Biochemist: The target is a bacterial helix-turn-helix domain-containing protein: MNMKISQDMKRKFALVNALSKTEKPSLQDLHKATNIPESTIKRQLAALRDEFGMNILFVRESTGERGATGYYMLTDWGILDRSSFLNRYGKL

The starting nanobody, numbered sequentially, is: QLQLVESGGGLVQAGGSMRLSCAASGSFSNYYIGWHRQAPGKQRELVAAIGNGKTYYDDSVKGRFTISRDNTKNTVYLQMNSLKVEDTAVYYCARIAETPDYDDYWGQGTQVTVSS

Folding the sequences together gives this model.
Amino acid sequence: MNMKISQDMKRKFALVNALSKTEKPSLQDLHKATNIPESTIKRQLAALRDEFGMNILFVRESTGERGATGYYMLTDWGILDRSSFLNRYGKL
Amino acid sequence: QLQLVESGGGLVQAGGSMRLSCAASGSFSNYYIGWHRQAPGKQRELVAAIGNGKTYYDDSVKGRFTISRDNTKNTVYLQMNSLKVEDTAVYYCARIAETPDYDDYWGQGTQVTVSS
């Protein structure tokens, strides 16, 4: 596919793919799927929420502790259409 | 600090209905609130969530469970219909945030037992 998008947008779209294709992805799972450093992933998730209106929640599997084990869940695609996105960018 | 208290659990026969309540100590209009459940020997799993005008349901409960919110009573409800034995669990409500960088406060939970 010959696409002209920025490296920053490639990272964002790779994260969207990982969120849509990985069951209950932890931060480490997102890193493994995208090869994006974890601190960068956190910033890019914030950007996806802010710039695309995506709803990305962090679901904890245990109680009480900050930084506890959990996973990210994409519950609203915001301004992106899921089927169109996956058809065009699903292999990034 | 938001405190959440679950109520409404009990014993019900398969095919029956039950409504759970999650009462908050203060305003939660800006928060996502989730109902989770934990069956014996299983990990806690998110069942339904509500926030920002949106709802989420796990595939296992779609069409049978309904989450709703009453902001004037600071209460979130989970209406559970067509209950199955597999729905037996302790049910918890909790705030769901966007990042792991917050304190997580769960209630004691409410037991739901579905008998055949």

Structural biologist: All structures here are modelled, and every binding effect is predicted rather than measured.

Biochemist: The first trial is Y102→R + D104→S in the binder's CDR3. What happens?

Structural biologist: Both old residues lie against target R60, D104 forming a salt bridge. The predicted effect is neutral, so the parent, our running best, stays. R102 keeps a backbone hydrogen bond to R60, and a new bridge from binder D101 to target K42 may offset the lost one.

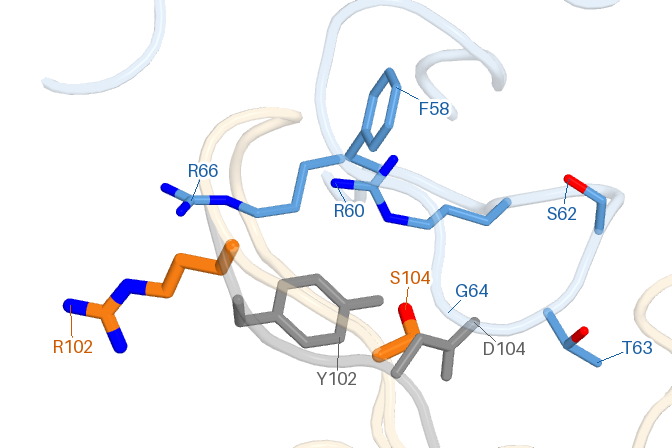
Y102→R + D104→S near target R60, with old side chains gray, new ones orange and target residues blue. Throughout, dashed lines are the polar contacts of just the one model drawn; the discussion ignores those that don't recur across predictions.

Biochemist: And I96→V + E98→D + D103→E?

Structural biologist: On the target, I96 touches L57, E98 bridges to R49 and D103 grazes R66. The predicted effect is negligible. V96 still reaches L57, and E103 meets target E65. D98 loses its bridge, perhaps balanced by binder D101 pairing with target K42.

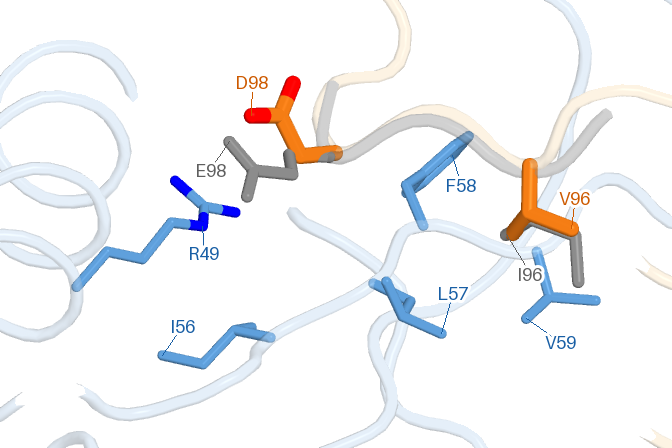
I96→V + E98→D beside target R49 and L57.

Biochemist: What about Y32→F + P100→A?

Structural biologist: Y32, in CDR1, touches target L57 and hydrogen-bonds to N55; P100 rests on target F58. These swaps have a neutral predicted effect. Both hydrophobic contacts survive while the N55 bond goes, suggesting it is dispensable.

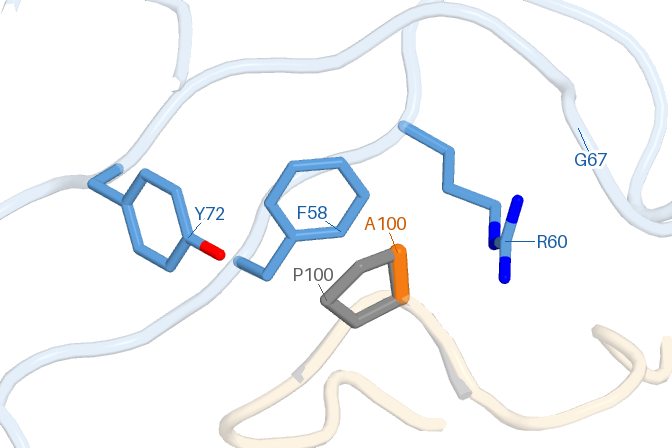
P100→A beside target F58 and R60.

Biochemist: How does A97→T + D103→Y + D104→Y fare?

Structural biologist: A97 pairs backbones with target F58, D103 brushes target R66, and D104 bridges to target R60. The prediction is essentially unchanged. T97 keeps the pairing and Y104 lies against R60, so packing may substitute for charge.

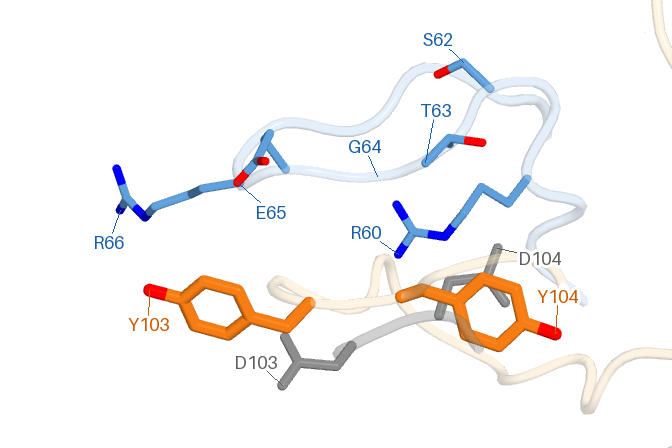
D103→Y + D104→Y near target R60, E65 and R66.

Biochemist: And T99→D + Y102→G?

Structural biologist: T99 skims target F58, while Y102 leans on target R60. The predicted effect is positive, making this the parent. D99 meets target K42 and hydrogen-bonds to target Y72, and G102 keeps the backbone bond to R60. Binder D101 bridges to K42, and binder P100 reaches target L27. An acid plausibly suits that lysine, though neither swap is tested alone.

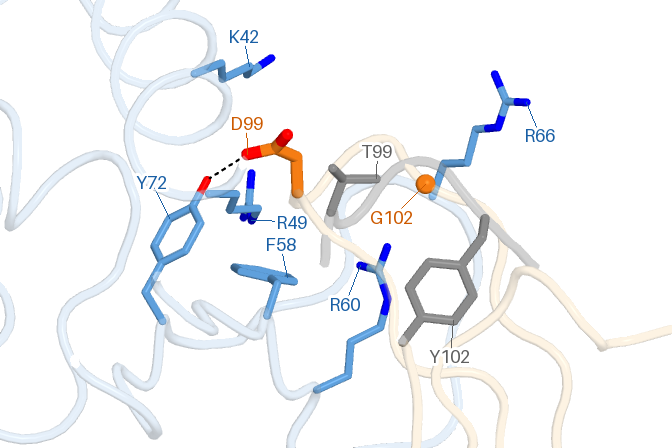
T99→D + Y102→G with target K42, R60 and Y72.

Biochemist: What does D99→I + D104→Q do?

Structural biologist: D99 engages target K42 and Y72; D104 pairs with target R60. Here the predicted effect is negative. Q104 keeps only packing, I99 loses both partners, and binder D101's bridge disappears. The area around K42 probably prefers a polar residue.

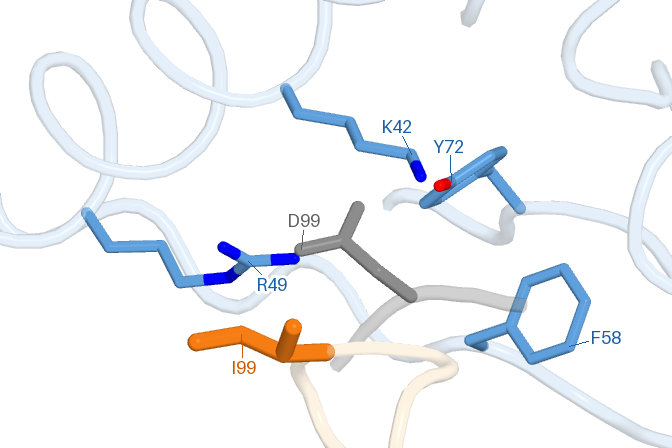
D99→I near target K42, R49 and Y72.

Biochemist: And D99→N + D104→L?

Structural biologist: Starting from those same contacts, the predicted effect is neutral. N99 retains target K42 and Y72, and L104 rests on target R60. Hydrogen bonding may therefore matter more than charge at 99.

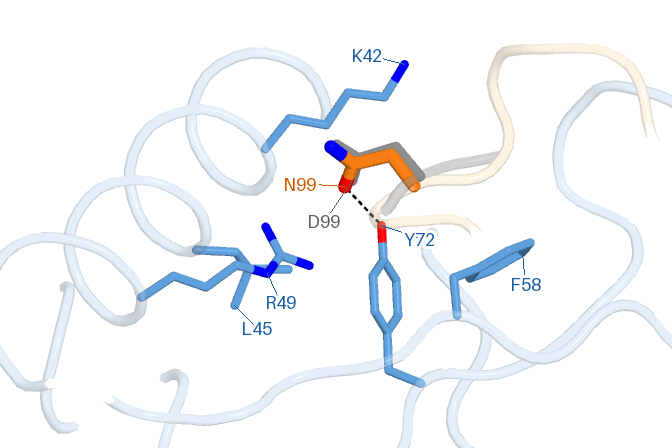
D99→N beside target K42 and Y72.

Biochemist: What of A49→G + K54→D + D104→T?

Structural biologist: In CDR2, A49 grazes target L57 and K54 bridges to target D76; D104 pairs with target R60. Little changes in the prediction. G49 makes no lasting contact, and T104 hydrogen-bonds to R60. D54 sits near the like-charged D76, but new hydrogen bonds to target N55 and T75 may compensate.

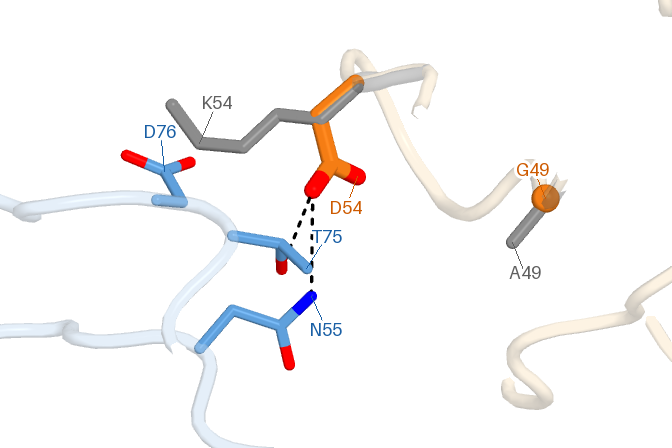
A49→G + K54→D with target N55, T75 and D76, the old binder overlaid on the new pose.

Biochemist: And K54→T + G102→K + D104→N?

Structural biologist: K54 bridges to target D76, while G102 and D104 engage target R60. This trial has a negative predicted effect. The partners stay in contact, but both salt bridges go. Earlier trials tolerate those losses, so placing lysine near R60 may contribute.

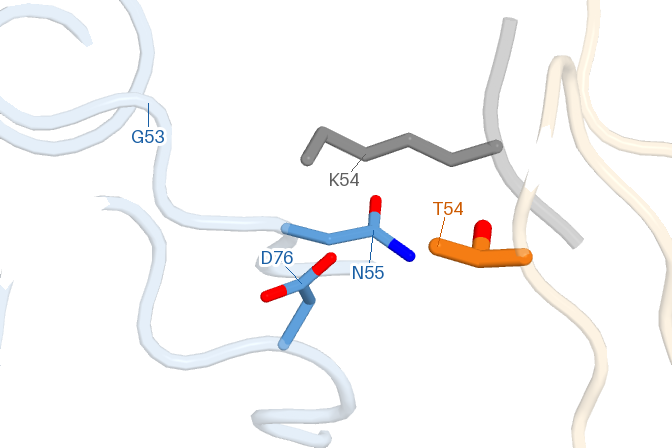
K54→T near target N55 and D76.

Biochemist: How about E98→L + D103→P + D104→N?

Structural biologist: In this parent, E98 lies against target R49, and D103 and D104 bridge to target R66 and R60. The predicted effect is positive, and all three swaps carry forward. L98 keeps the R49 contacts, P103 adds a backbone bond to R60, and N104 bonds to the target backbone at G64 and E65. Proline may steady the loop, but the credit can't be divided.

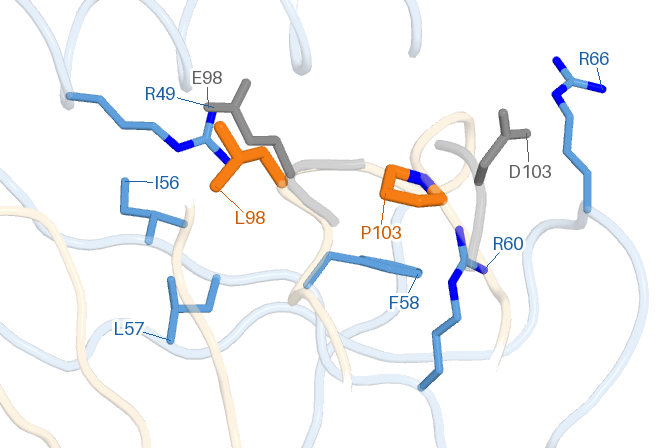
E98→L + D103→P with target R49, R60 and R66.

Biochemist: What comes of F28→I + Y32→N?

Structural biologist: F28 has no lasting partner, and Y32 touches target N55 and L57. A positive predicted effect makes this the new parent. I28 also lacks a partner, and N32 keeps only L57, so the contacts don't explain the gain.

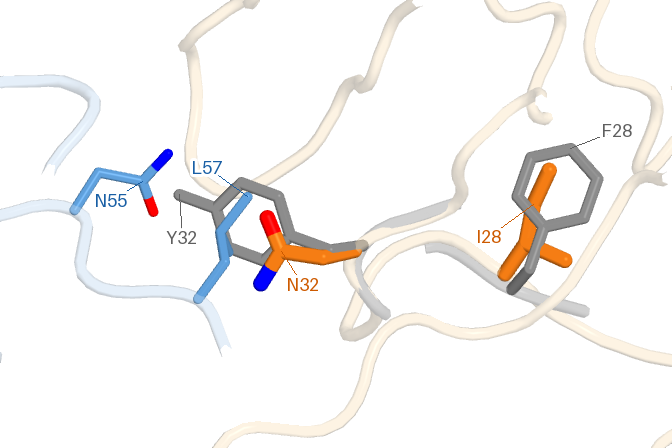
F28→I + Y32→N with target N55 and L57.

Biochemist: And A49→P + Y56→D + I96→T?

Structural biologist: Y56 covers target M73 and T75; I96 rests on target L57, which A49 brushes. The predicted effect is strongly negative. P49 gains packing, but D56 and T96 hardly reach the target, and binder A97 loses its backbone pairing with target F58. Small polar residues probably suit this hydrophobic patch poorly, though proline could also distort the binder's strand.

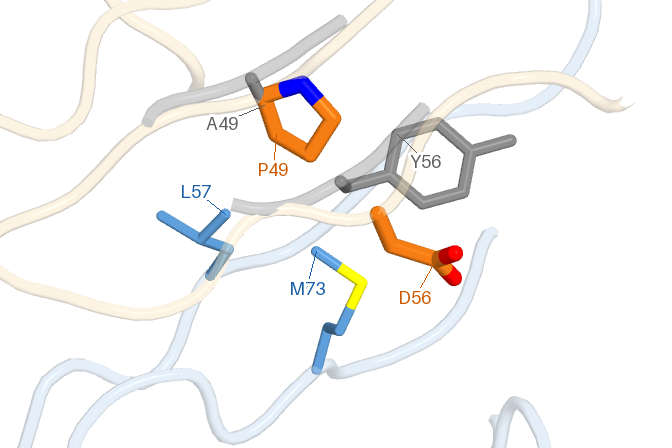
A49→P + Y56→D near target L57 and M73, the old binder overlaid on the new pose.

Biochemist: What about L98→F + P100→L?

Structural biologist: L98 lies along target R49, and P100 nestles among target L27, F58 and A68. The predicted effect is sharply negative. No reliable pose emerges, so crowding by the larger side chains is only a guess.

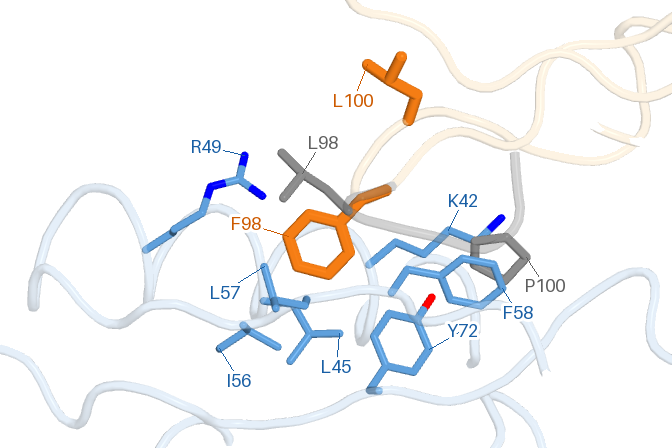
L98→F + P100→L with target R49 and F58.

Biochemist: And P100→L + N104→Y?

Structural biologist: P100 occupies that same site, and N104 touches target R60. Again the predicted effect is strongly negative, with no trustworthy placement. Leucine is the shared suspect, since an earlier parent tolerates tyrosine at 104.

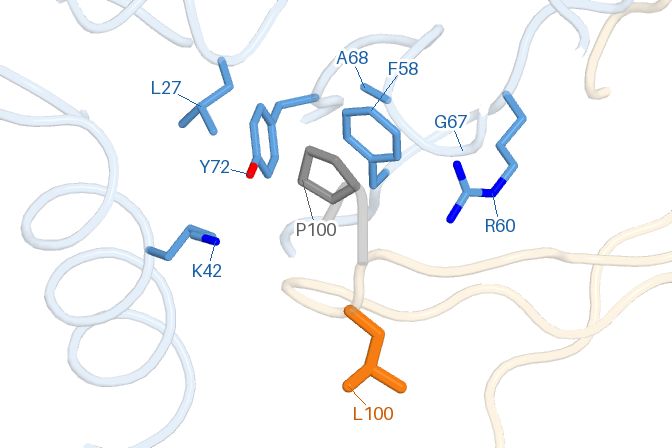
P100→L among target L27, F58 and A68, the variant overlaid on the earlier pose.

Biochemist: How does K54→A + Y56→M + N104→R do?

Structural biologist: On the target, K54 holds D76 and the G53 backbone, Y56 covers M73 and T75, and N104 meets R60. The swaps have a large negative predicted effect. A54 loses both partners, M56 keeps only M73, and R104 puts positive charge beside R60. Lost contacts and repulsion may both contribute.

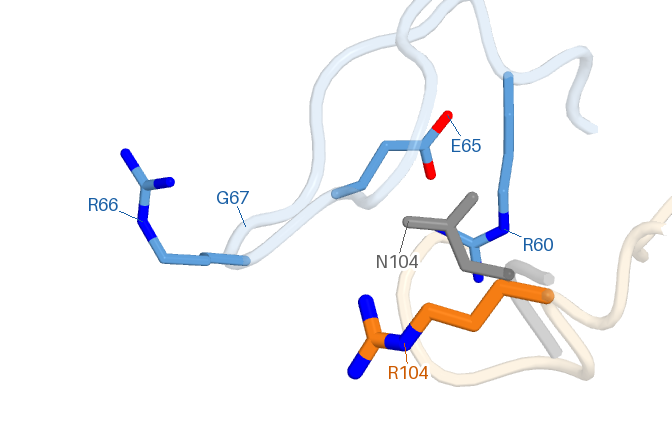
N104→R beside target R60.

Biochemist: And L98→I + D99→A + G102→S?

Structural biologist: The old residues contact target R49, K42 and R60, respectively. The predicted effect is heavily negative. I98 and S102 keep their contacts, but A99 leaves K42 and binder P103 loses its bond to R60. That fits a polar preference at 99, although the loop's shape may also change.

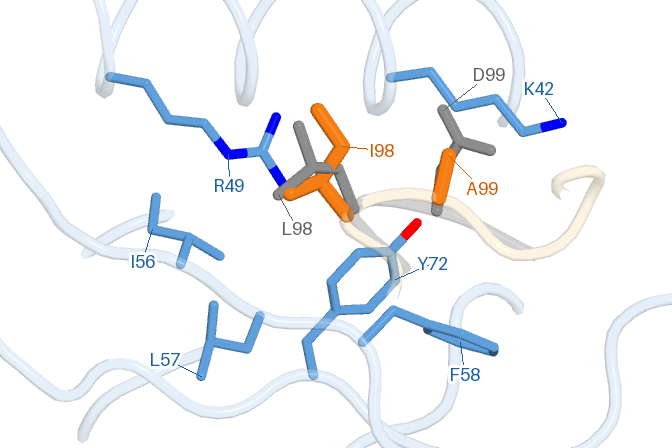
L98→I + D99→A near target K42 and R49.

Biochemist: What does K54→N + G102→Y give?

Structural biologist: K54 bridges to target D76, and G102's backbone bonds to target R60. It gives a strongly negative predicted effect. N54 bonds to target N55 and Y102 keeps the backbone bond, but the bridge and binder P103's bond to R60 vanish. Despite new bonds elsewhere, the loop may now need glycine before its proline.

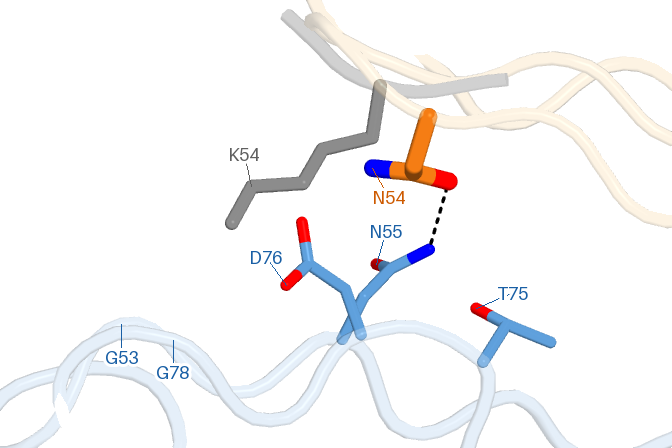
K54→N near target G53, N55 and D76.

Biochemist: And N32→Y + N104→D, restoring two starting residues?

Structural biologist: N32 touches target L57, and N104 target R60. The predicted effect is negative by a wide margin. Y32 regains target N55 and D104 bonds to target G64, but it forms no salt bridge, and binder P103's bond to R60 goes. A residue's value seems to depend on the surrounding loops.

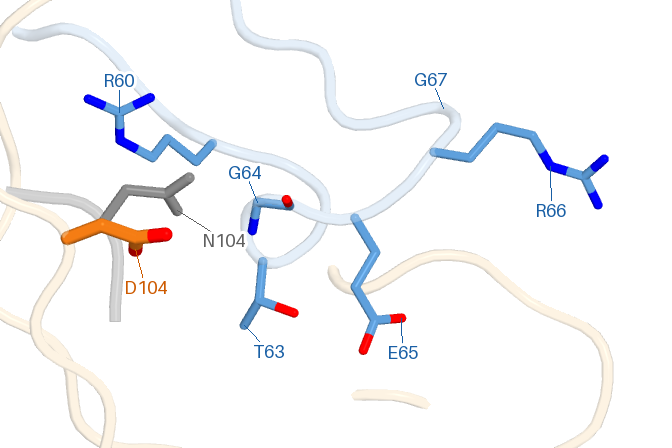
N104→D near target R60 and G64.

Biochemist: What about L98→E + G102→R?

Structural biologist: L98 contacts target R49, and G102 target R60. The predicted effect is strongly negative. Both contacts persist, yet binder P103 loses its bond to R60 and binder K54 its bridge to target D76, suggesting a wider shift in fit.

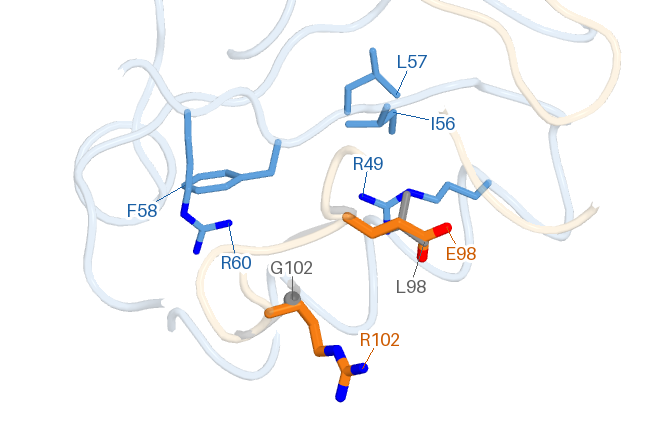
L98→E + G102→R with target R49 and R60.

Biochemist: Which design is best overall?

Structural biologist: The one carrying F28→I + Y32→N + E98→L + T99→D + Y102→G + D103→P + D104→N. It is predicted to bind far better than the start, with a confidently modelled interface: QLQLVESGGGLVQAGGSMRLSCAASGSISNYNIGWHRQAPGKQRELVAAIGNGKTYYDDSVKGRFTISRDNTKNTVYLQMNSLKVEDTAVYYCARIALDPDGPNYWGQGTQVTVSS

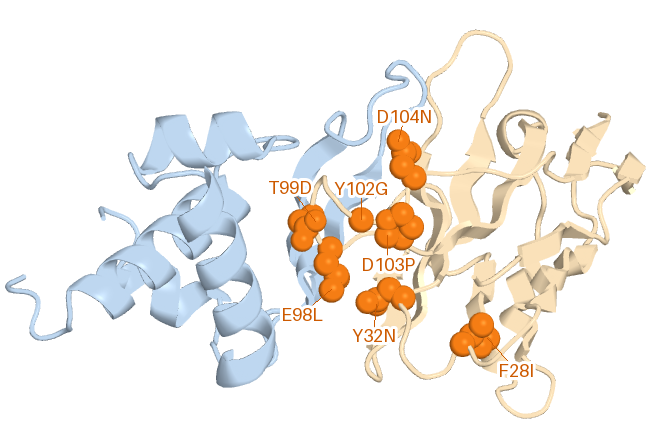
The final complex, with the target pale blue, the binder pale orange and changed side chains as orange spheres.

Biochemist: So what does this target want from a binder?

Structural biologist: The predictions favor a CDR3 whose backbone hydrogen-bonds to target R49, F58 and R60. On the binder, they favor leucine at 98, aspartate or asparagine at 99 with D101 beside target K42, a compact residue at 100, and glycine, proline and asparagine at 102 to 104. Around that loop, they favor N32 and hydrophobic I96 on target L57, aromatic Y56 on target M73, and positive K54 opposite target D76.

They disfavor nonpolar residues at 99, bulk at 100 or beside P103 at 102, small polar residues at 56 and 96, and positive charge at 104. Because the swaps come in groups, each preference remains an inference.